Biochemist: The target is Arabidopsis thaliana phosphatidylinositol 4-kinase gamma 6 (PI4KG6), possibly just one domain of it: GVEPIPVNGGLGGAYYFRDEKGQSVAIVKPTDEEPFAPNNPKGFVGKALGQPGLKPSVRVGETGFREVAAYLLDYDHFANVPPTALVKITHSVFNVNDGMDGNKSREKKKLVSSKIASFQKFVPHDFDASDHGTSSFPVASVHRIGILDIRILNTDRHGGNLLVKKLDDGGVGRFGQVELIPIDHGLCLPETLEDPYFEWIHWPQASIPFSEEELDYIQSLDPVKDCEMLRRELPMIREACLRVLVLCTVFLKEAAVFGLCLAEIGEMMTREFRAGEEEPSELEMLCIEAKRLTTEQDVLSP

The starting binder is a nanobody: EVQLVESGGGLVQPGGSLTLSCAASGFTVSEDYLAWYRQAPGKKRELVAGIYSGGSTVYMDSVKGRFTISRDNAKNSVYLQMNSLRAEDTAVYYCAAGYSWQSLYEEGFDYWGQGTLVTVSS

The predicted pose of the binder on its target:
């Protein structure tokens, strides 16, 4: 086969794997090459696997299973997350920094051990959303991606993480149809409620009410079954991550029944700054009050 | 400073049972990854059982159904219940702990106990 090509962008190790014609078919991200991980190829080292990472609530070496979780939670490909799996793969292109064992022979450096990595299908695209006007984005696509982002408390949904593919049907004029493909889910499912980042909050599509189809999808979600599936498929996932998933899914279901649109739900999950200080989100405040009431019930009621 | 102290090893007849304990200090058992390894004379150290932070367990094939890994968060301890012991289970058993889920796949645990000897003979 053709040699994989390292990706130049980003803070971690990533590689395009290609077919015989040199076309990318997958993007592979080794977990020990994440920012701050020991084998990071771009100089962002200094932490061990399992220590707090770029986001304190997402530990070094743990973005790979989060990528897979986002795909597994995307039932019926509703949000259009590309197929993603956690794989064990051996390749000499993968980076190994000095200081492993005491044997530094050149031959030993060429004999790479297996690495665990996320393996995601490469999706051909024309732009990302940071390079494209947002007015042409289909309402349903924005809604479906937003529903997923809410469920997983995505802390990193910026325009660079939304791929845009032009649909080839004779697009004349300014508003050709596009397909959106959400990627880079490694900073979802934090271990605690945290300030999410949902760029779509400011997009006009997010202020449009959910369709009946979208409401039916939301009401069909079952966070208990989500957790059972994730424990089975990703046994390394931490229970703290699953508690966040349950909380955000229940919140989404209740907010949608109440009639809130995507933007309103996202705003309730987002922290605000007042007088230079970060304040808990409305969702965080609801959780604090619910916990207090449960504790008072246990004390006052036998 | 992280310390792992194993206990419970000893001499036992085939078919017997033992419970190994590993008391942890400086490390929170409930939040991270733990395993039992063993090393028989002249053999490589091998994973016997592991427990992920979420409570999911893994076992080597030859011990499935006979051994059980568990943890007690209140005592900050992990256990290996060994039933139906066989001569081939004779080994030094080590408790291992780490902050990374990958430790269970790659033997990359950060902390190791000193080991406790289990001898199975008639």
């Amino acid at each position: 086969g053709v040699e994989p090509i390292p990706v130049n962008g980003g803070l971690g190790g990533a590689y395009y794997f290609r077919d015989e014609k040199g076309q990318s078919v997958a993007i592979v991200k080794p977990t020990d090459e994440e920012p701050f991980a020991p084998n990071n190829p771009k100089g962002f080292v200094g932490k061990a696997l399992g220590q707090p990472g770029l986001k304190p609530s997402v530990r070094v070496g743990e973005t790979g299973f989060r990528e897979v979780a986002a795909y597994l939670l995307d039932y019926d490909h509703f949000a259009n997350v590309p197929p993603t799996a956690l794989v064990k793969i051996t390749h000499s292109v993968f980076n190994v920094n000095d200081g492993m064992d005491g044997n530094k022979s050149r031959e030993k450096k060429k004999l790479v051990s297996s690495k665990i990595a996320s393996f995601q299908k490469f999706v051909p695209h024309d732009f990302d959303a940071s390079d494209h006007g947002t007015s042409s984005f289909p309402v349903a696509s924005v809604h479906r991606i937003g529903i997923l982002d809410i469920r997983i408390l995505n802390t990193d949904r910026h325009g660079g993480n939304l791929l845009v593919k032009k649909l080839d049907d004779g697009g004349v004029g300014r508003f050709g149809q596009v397909e959106l493909i959400p990627i880079d889910h490694g900073l979802c499912l934090p271990e605690t409620l945290e300030d999410p980042y949902f760029e779509w909050i400011h997009w006009p599509q997010a202020s449009i009410p959910f369709s009946e189809e979208e409401l039916d999808y939301i009401q069909s979600l079952d966070p208990v079954k989500d957790c059972e599936m994730l424990r089975r498929e990703l046994p390394m996932i931490r229970e703290a991550c699953l508690r966040v998933l349950v909380l955000c899914t229940v919140f989404l279901k209740e907010a949608a029944v109440f009639g809130l649109c995507l933007a309103e739900i996202g705003e309730m999950m987002t922290r605000e700054f007042r007088a230079g200080e970060e304040e808990p989100s409305e969702l965080e405040m609801l959780c604090i009050e619910a916990k207090r009431l449960t504790t008072e019930q246990d004390v006052l009621s036998p | 400073e992280v310390q792992l102290v194993e206990s419970g090893g000893g001499l036992v007849q085939p078919g017997g049972s033992l419970t190994l304990s590993c008391a942890a200090s400086g490390f929170t058992v409930s939040e991270d990854y733990l395993a039992w390894y063993r090393q028989a004379p002249g053999k490589k150290r091998e994973l016997v059982a592991g427990i992920y932070s979420g409570g999911s367990t893994v076992y080597m094939d030859s011990v499935k159904g006979r051994f059980t890994i568990s943890r007690d968060n209140a005592k900050n301890s992990v256990y290996l219940q060994m039933n139906s012991l066989r001569a081939e289970d004779t080994a030094v058993y080590y408790c291992a702990a780490g902050y990374s889920w990958q430790s269970l796949y790659e033997e990359g645990f950060d902390y190791w106990g000193q080991g406790t000897l289990v001898t199975v003979s008639s």

What is the site like?

Structural biologist: It is mostly loops, mixing hydrophobic target residues such as L49 and M236 with charged ones such as R59 and R238. A helix contributes F65, and strands supply L86 and I116. Numbering runs sequentially along each chain, with no antibody scheme. All structures and binding effects here are computed predictions, not measurements.

Biochemist: What does G98->P/Q102->D do in the binder's CDR3?

Structural biologist: It ranks just as poorly as the start, which remains the baseline. Proline restricts the backbone and aspartate adds negative charge, but neither design can be placed reliably on the target, so there are no contacts to compare.

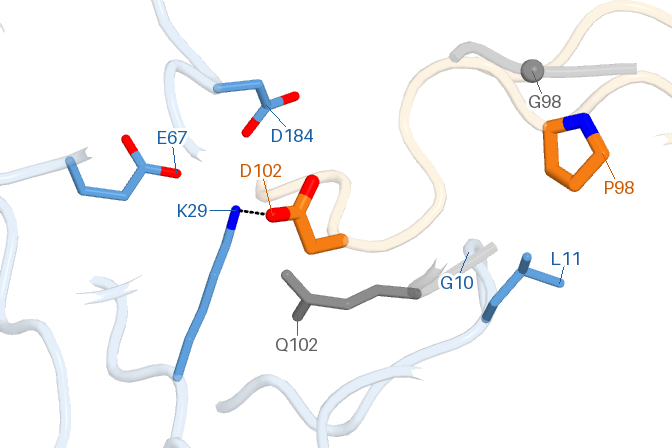
G98->P/Q102->D, with the old binder laid onto the new pose, old side chains gray, new ones orange, and target residues including K29, E67 and D184 blue. These views use one predicted model apiece and draw its polar contacts as dashes; the text follows the consensus of the predictions, so the two can differ.

Biochemist: And S56->E/V58->Y/Q102->I?

Structural biologist: The ranking is equally poor, and the baseline stays. An acid and an aromatic ring in CDR2, with a hydrophobic residue in CDR3, still leave the binding position unresolved.

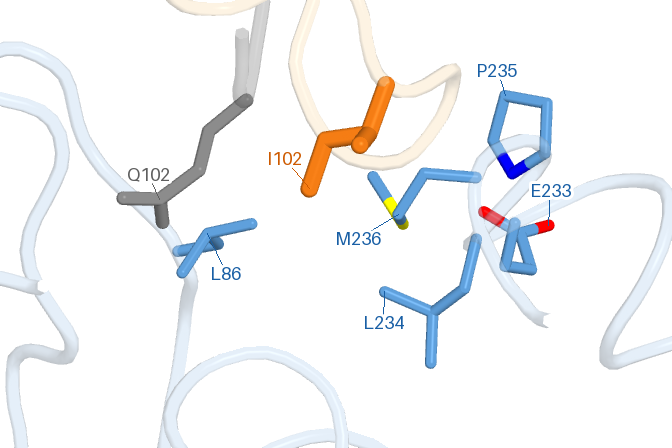
Q102->I with target L86, P235 and M236, the old binder overlaid on the new pose.

Biochemist: How about A97->R/Q102->T, both in CDR3?

Structural biologist: This mutant outperforms the start in silico and becomes the baseline. A credible pose appears, with binder T102 grazing target T31 and L49, while binder R97 makes no lasting contact. So light a touch hardly explains the gain, and neither mutation can take sole credit.

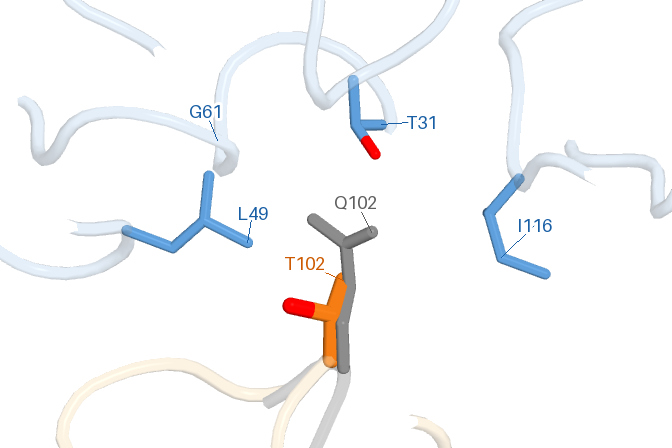
Q102->T with target T31, L49, G61 and I116.

Biochemist: What happens with E31->D/S53->E/E106->Q?

Structural biologist: The modelled interaction gets far weaker. In the baseline, CDR1's E31 forms a salt bridge with target R243, and its backbone hydrogen-bonds to target R238. CDR2's S53 rests against R238 and bonds to the backbone of target E239, while CDR3's E106 has no stable partner. The mutant has no dependable pose. Glutamate may fit badly where the small serine sits, but that mutation is not isolated.

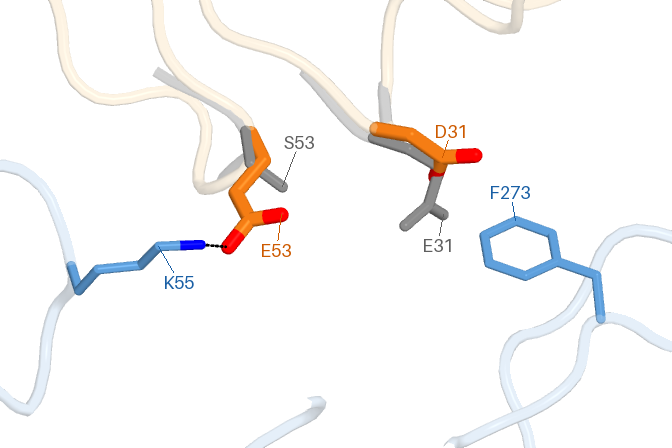
E31->D/S53->E with target K55 and F273, the old binder overlaid on the new pose.

Biochemist: And R97->A/S103->E in CDR3?

Structural biologist: It ranks lower, so the baseline holds. Neither original residue steadily touches the target, yet the placement becomes uncertain. The contacts don't say why.

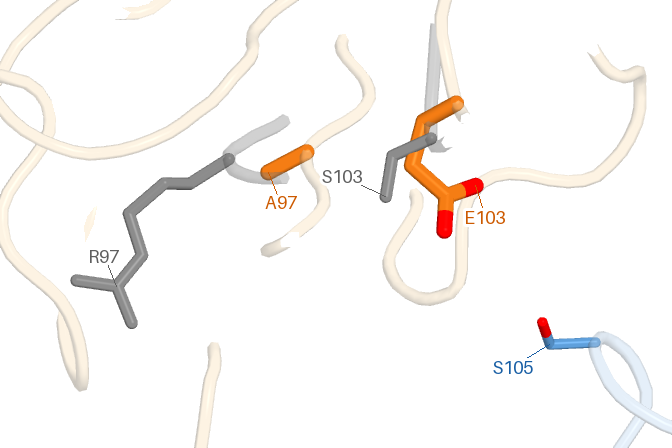
R97->A/S103->E with target S105.

Biochemist: What comes of E31->Y/T102->W/E106->D?

Structural biologist: It is predicted to bind far more weakly, with no reliable pose. Tyrosine cannot reproduce binder E31's salt bridge to target R243, and tryptophan might crowd target T31 and L49, which threonine only brushes. Either could contribute.

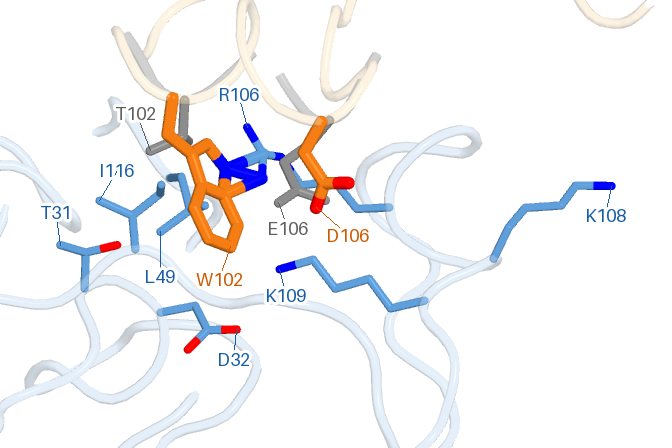
T102->W/E106->D with target residues including T31, L49, K108 and I116.

Biochemist: How does V58->T/M60->A/R97->A/E106->Y fare?

Structural biologist: The modelled interaction gets stronger, and all four mutations carry forward. Where binder E106 had no steady contact, Y106 lies against target K115 and I116 and hydrogen-bonds to the I116 backbone. An aromatic ring suits isoleucine and the hydrocarbon stretch of lysine. Binder W101 also gains packing with target T31.

There are losses: binder E31's salt bridge to target R243, binder Y33's hydrogen bond to target R238, and binder S53's bond to target E239. Positions 58 in CDR2, 60 in the framework and 97 in CDR3 have no stable target contact before or after. Y106 is therefore the likeliest contributor, though that is an inference.

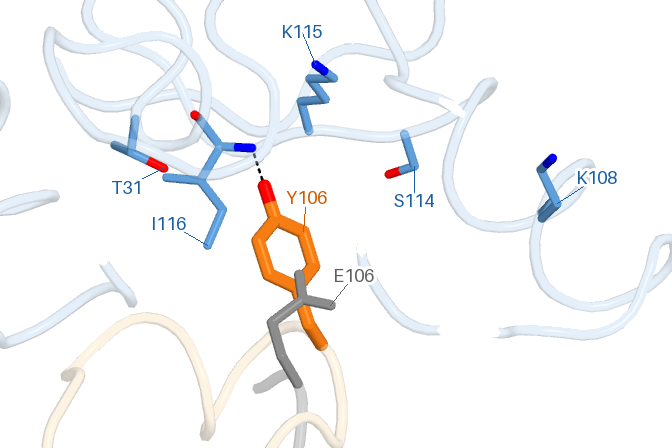
E106->Y with target T31, K108, S114, K115 and I116.

Biochemist: What about D32->W/S53->V, in CDR1 and CDR2?

Structural biologist: It probably underperforms in silico, and is not kept. Binder D32 forms salt bridges with target R59 and R238, whereas tryptophan finds no steady partner. Binder V53 packs against R238, which serine only skims, and binder Y99 and T102 gain contacts with target R59 and L49, respectively. However, binder E31 loses its bond to R238, and binder S56 leaves target P235. The new contacts may not repay the lost charge pairing.

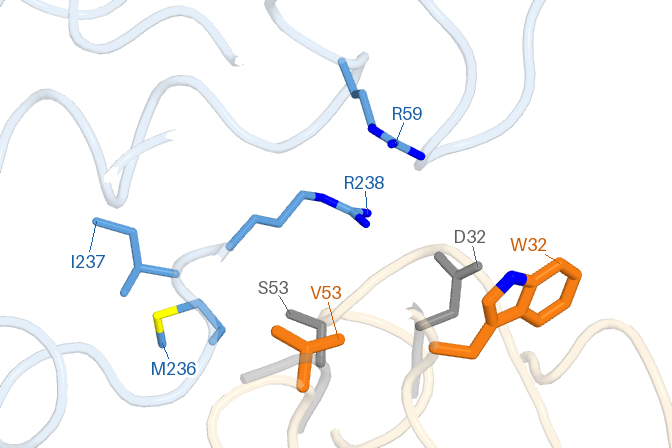
D32->W/S53->V with target R59, M236, I237 and R238.

Biochemist: And E31->D/S103->A?

Structural biologist: This one ranks far lower. In the baseline, binder E31 bonds to target R238 through its backbone, and binder S103 has no lasting contact. The mutant cannot be placed with confidence, which those contacts don't explain.

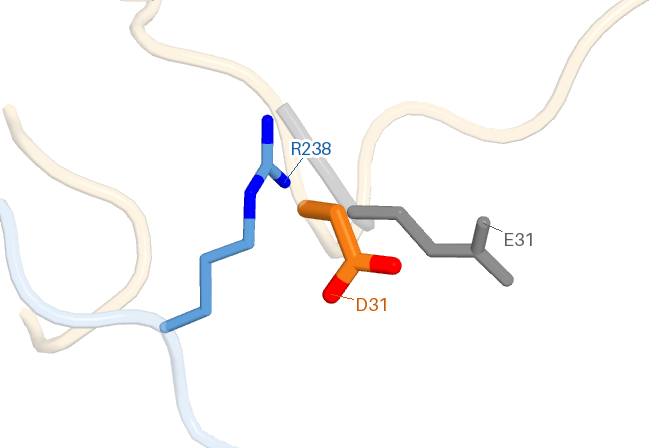
E31->D with target R238.

Biochemist: What does L104->F do in CDR3?

Structural biologist: The mutant is predicted to bind more tightly and becomes the baseline. Neither leucine nor phenylalanine steadily touches the target, but binder Y106 gains a hydrogen bond to target T31 and packing with target L49. The effect may be indirect, through the shape of the loop.

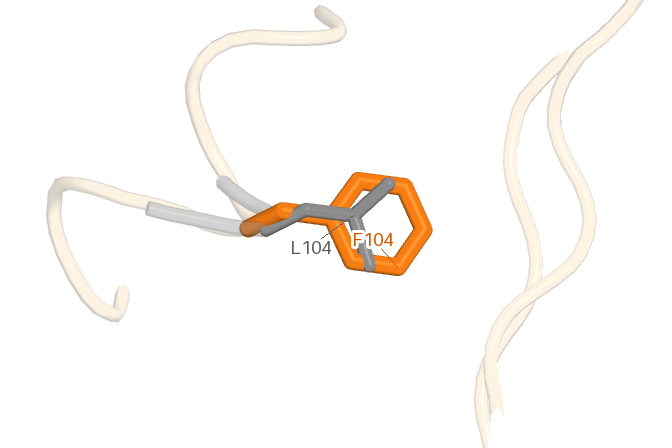
L104->F, with no target residue near enough to draw.

Biochemist: How about E31->D/T58->V?

Structural biologist: The ranking is essentially unchanged, and the baseline stays. Binder D31 keeps the backbone bond to target R238, and binder position 58 remains unengaged. Aspartate is thus tolerated here, so it cannot by itself explain the earlier drops.

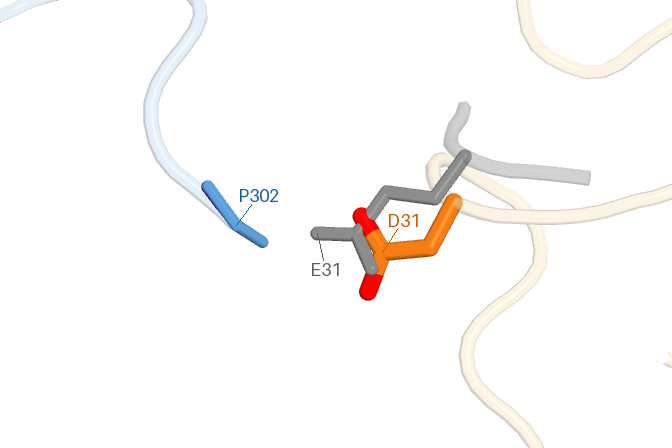
E31->D with target P302.

Biochemist: And T28->E/E31->D/E107->G?

Structural biologist: It performs about as well in silico and is not adopted. Binder positions 28 in CDR1 and 107 in CDR3 lack stable contacts either way, and D31 again holds target R238 through its backbone. Binder W101 loses its packing with target E62 at no evident cost.

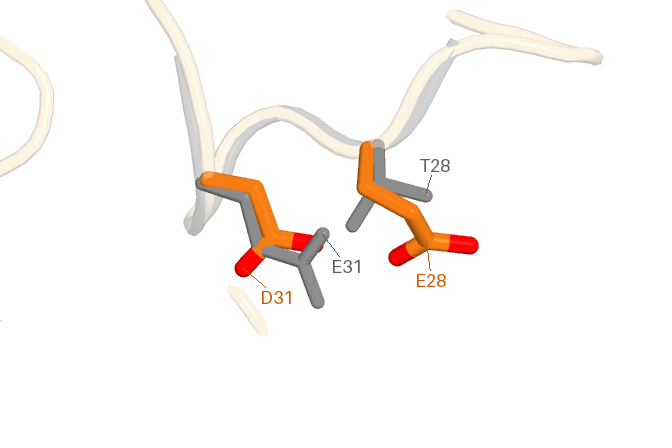
T28->E/E31->D, with no target residue close enough to show.

Biochemist: What happens with E31->Y/E107->N?

Structural biologist: Predicted binding is far weaker. Binder Y31 loses the backbone bond to target R238, binder D32 loses both salt bridges, and binder S56 comes off target P235. New contacts from binder S30, Y33 and S53 to target R59, M236 and I237, respectively, apparently fail to compensate. Since binder position 107 stays out of contact, I suspect the bulky tyrosine shifts CDR1, though it is not tested alone.

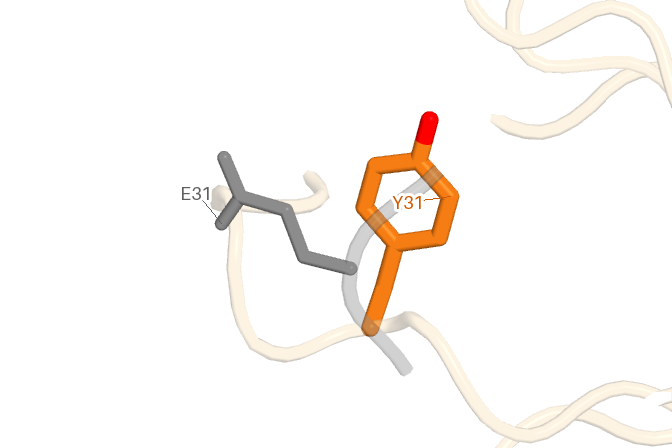
E31->Y, the old binder overlaid on the new pose, with no target residue near enough to draw.

Biochemist: And T58->V/S103->A/F104->L?

Structural biologist: It ranks about level with the baseline, which stays. None of these positions steadily contacts the target, though binder Y106 loses its packing with target L49. That supports a link between F104 and Y106, while suggesting that phenylalanine's advantage depends on the surrounding sequence.

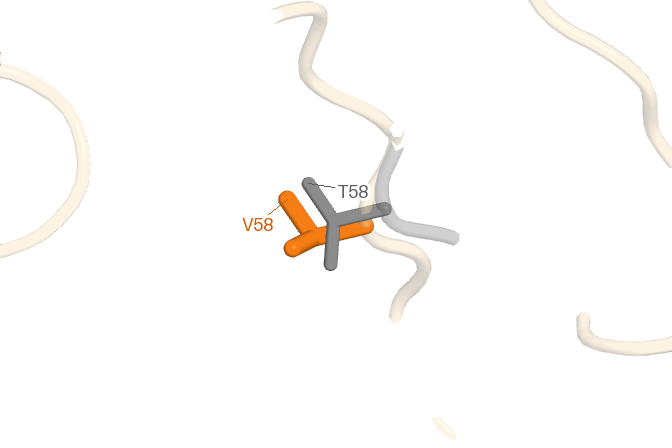
T58->V, with no target residue close enough to show.

Biochemist: Which design is best overall?

Structural biologist: The one carrying V58->T/M60->A/Q102->T/L104->F/E106->Y, with position 97 back to alanine. It ranks far higher than the start, and its interface is predicted with moderate confidence: EVQLVESGGGLVQPGGSLTLSCAASGFTVSEDYLAWYRQAPGKKRELVAGIYSGGSTTYADSVKGRFTISRDNAKNSVYLQMNSLRAEDTAVYYCAAGYSWTSFYYEGFDYWGQGTLVTVSS

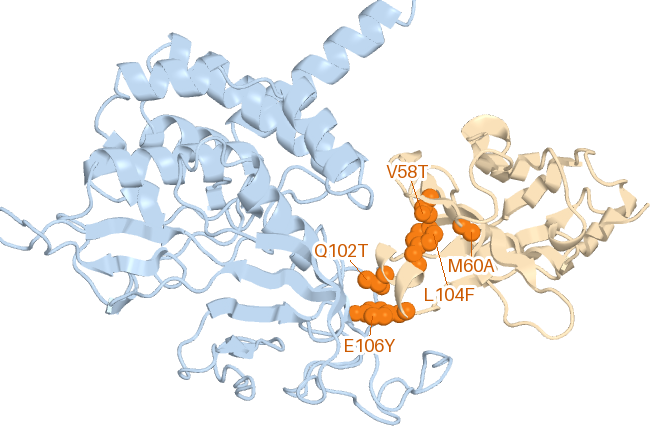
The final complex, target pale blue and binder pale orange, with side chains that differ from the start as orange spheres.

Biochemist: So what does this target want from a binder?

Structural biologist: The predictions favor large aromatics in CDR3. Binder W101 nestles against target T31, E62, F65, L86, I116 and M236 and bonds to the backbone of target G61. Binder Y106 combines packing and hydrogen bonding around target T31, L49, K115 and I116, and binder Y105 also leans on I116.

They also favor an acid at binder position 32, pairing with target R59 and R238, and glutamate, or sometimes aspartate, at 31, preserving the backbone bond to R238. Binder Y33, Y52 and S56 cover the target loop from P235 to R238.

They argue against tyrosine at binder position 31 and probably tryptophan at 32, although both appear only alongside other mutations. The preferred pattern is aromatic packing from CDR3 with CDR1's charge pairing left intact.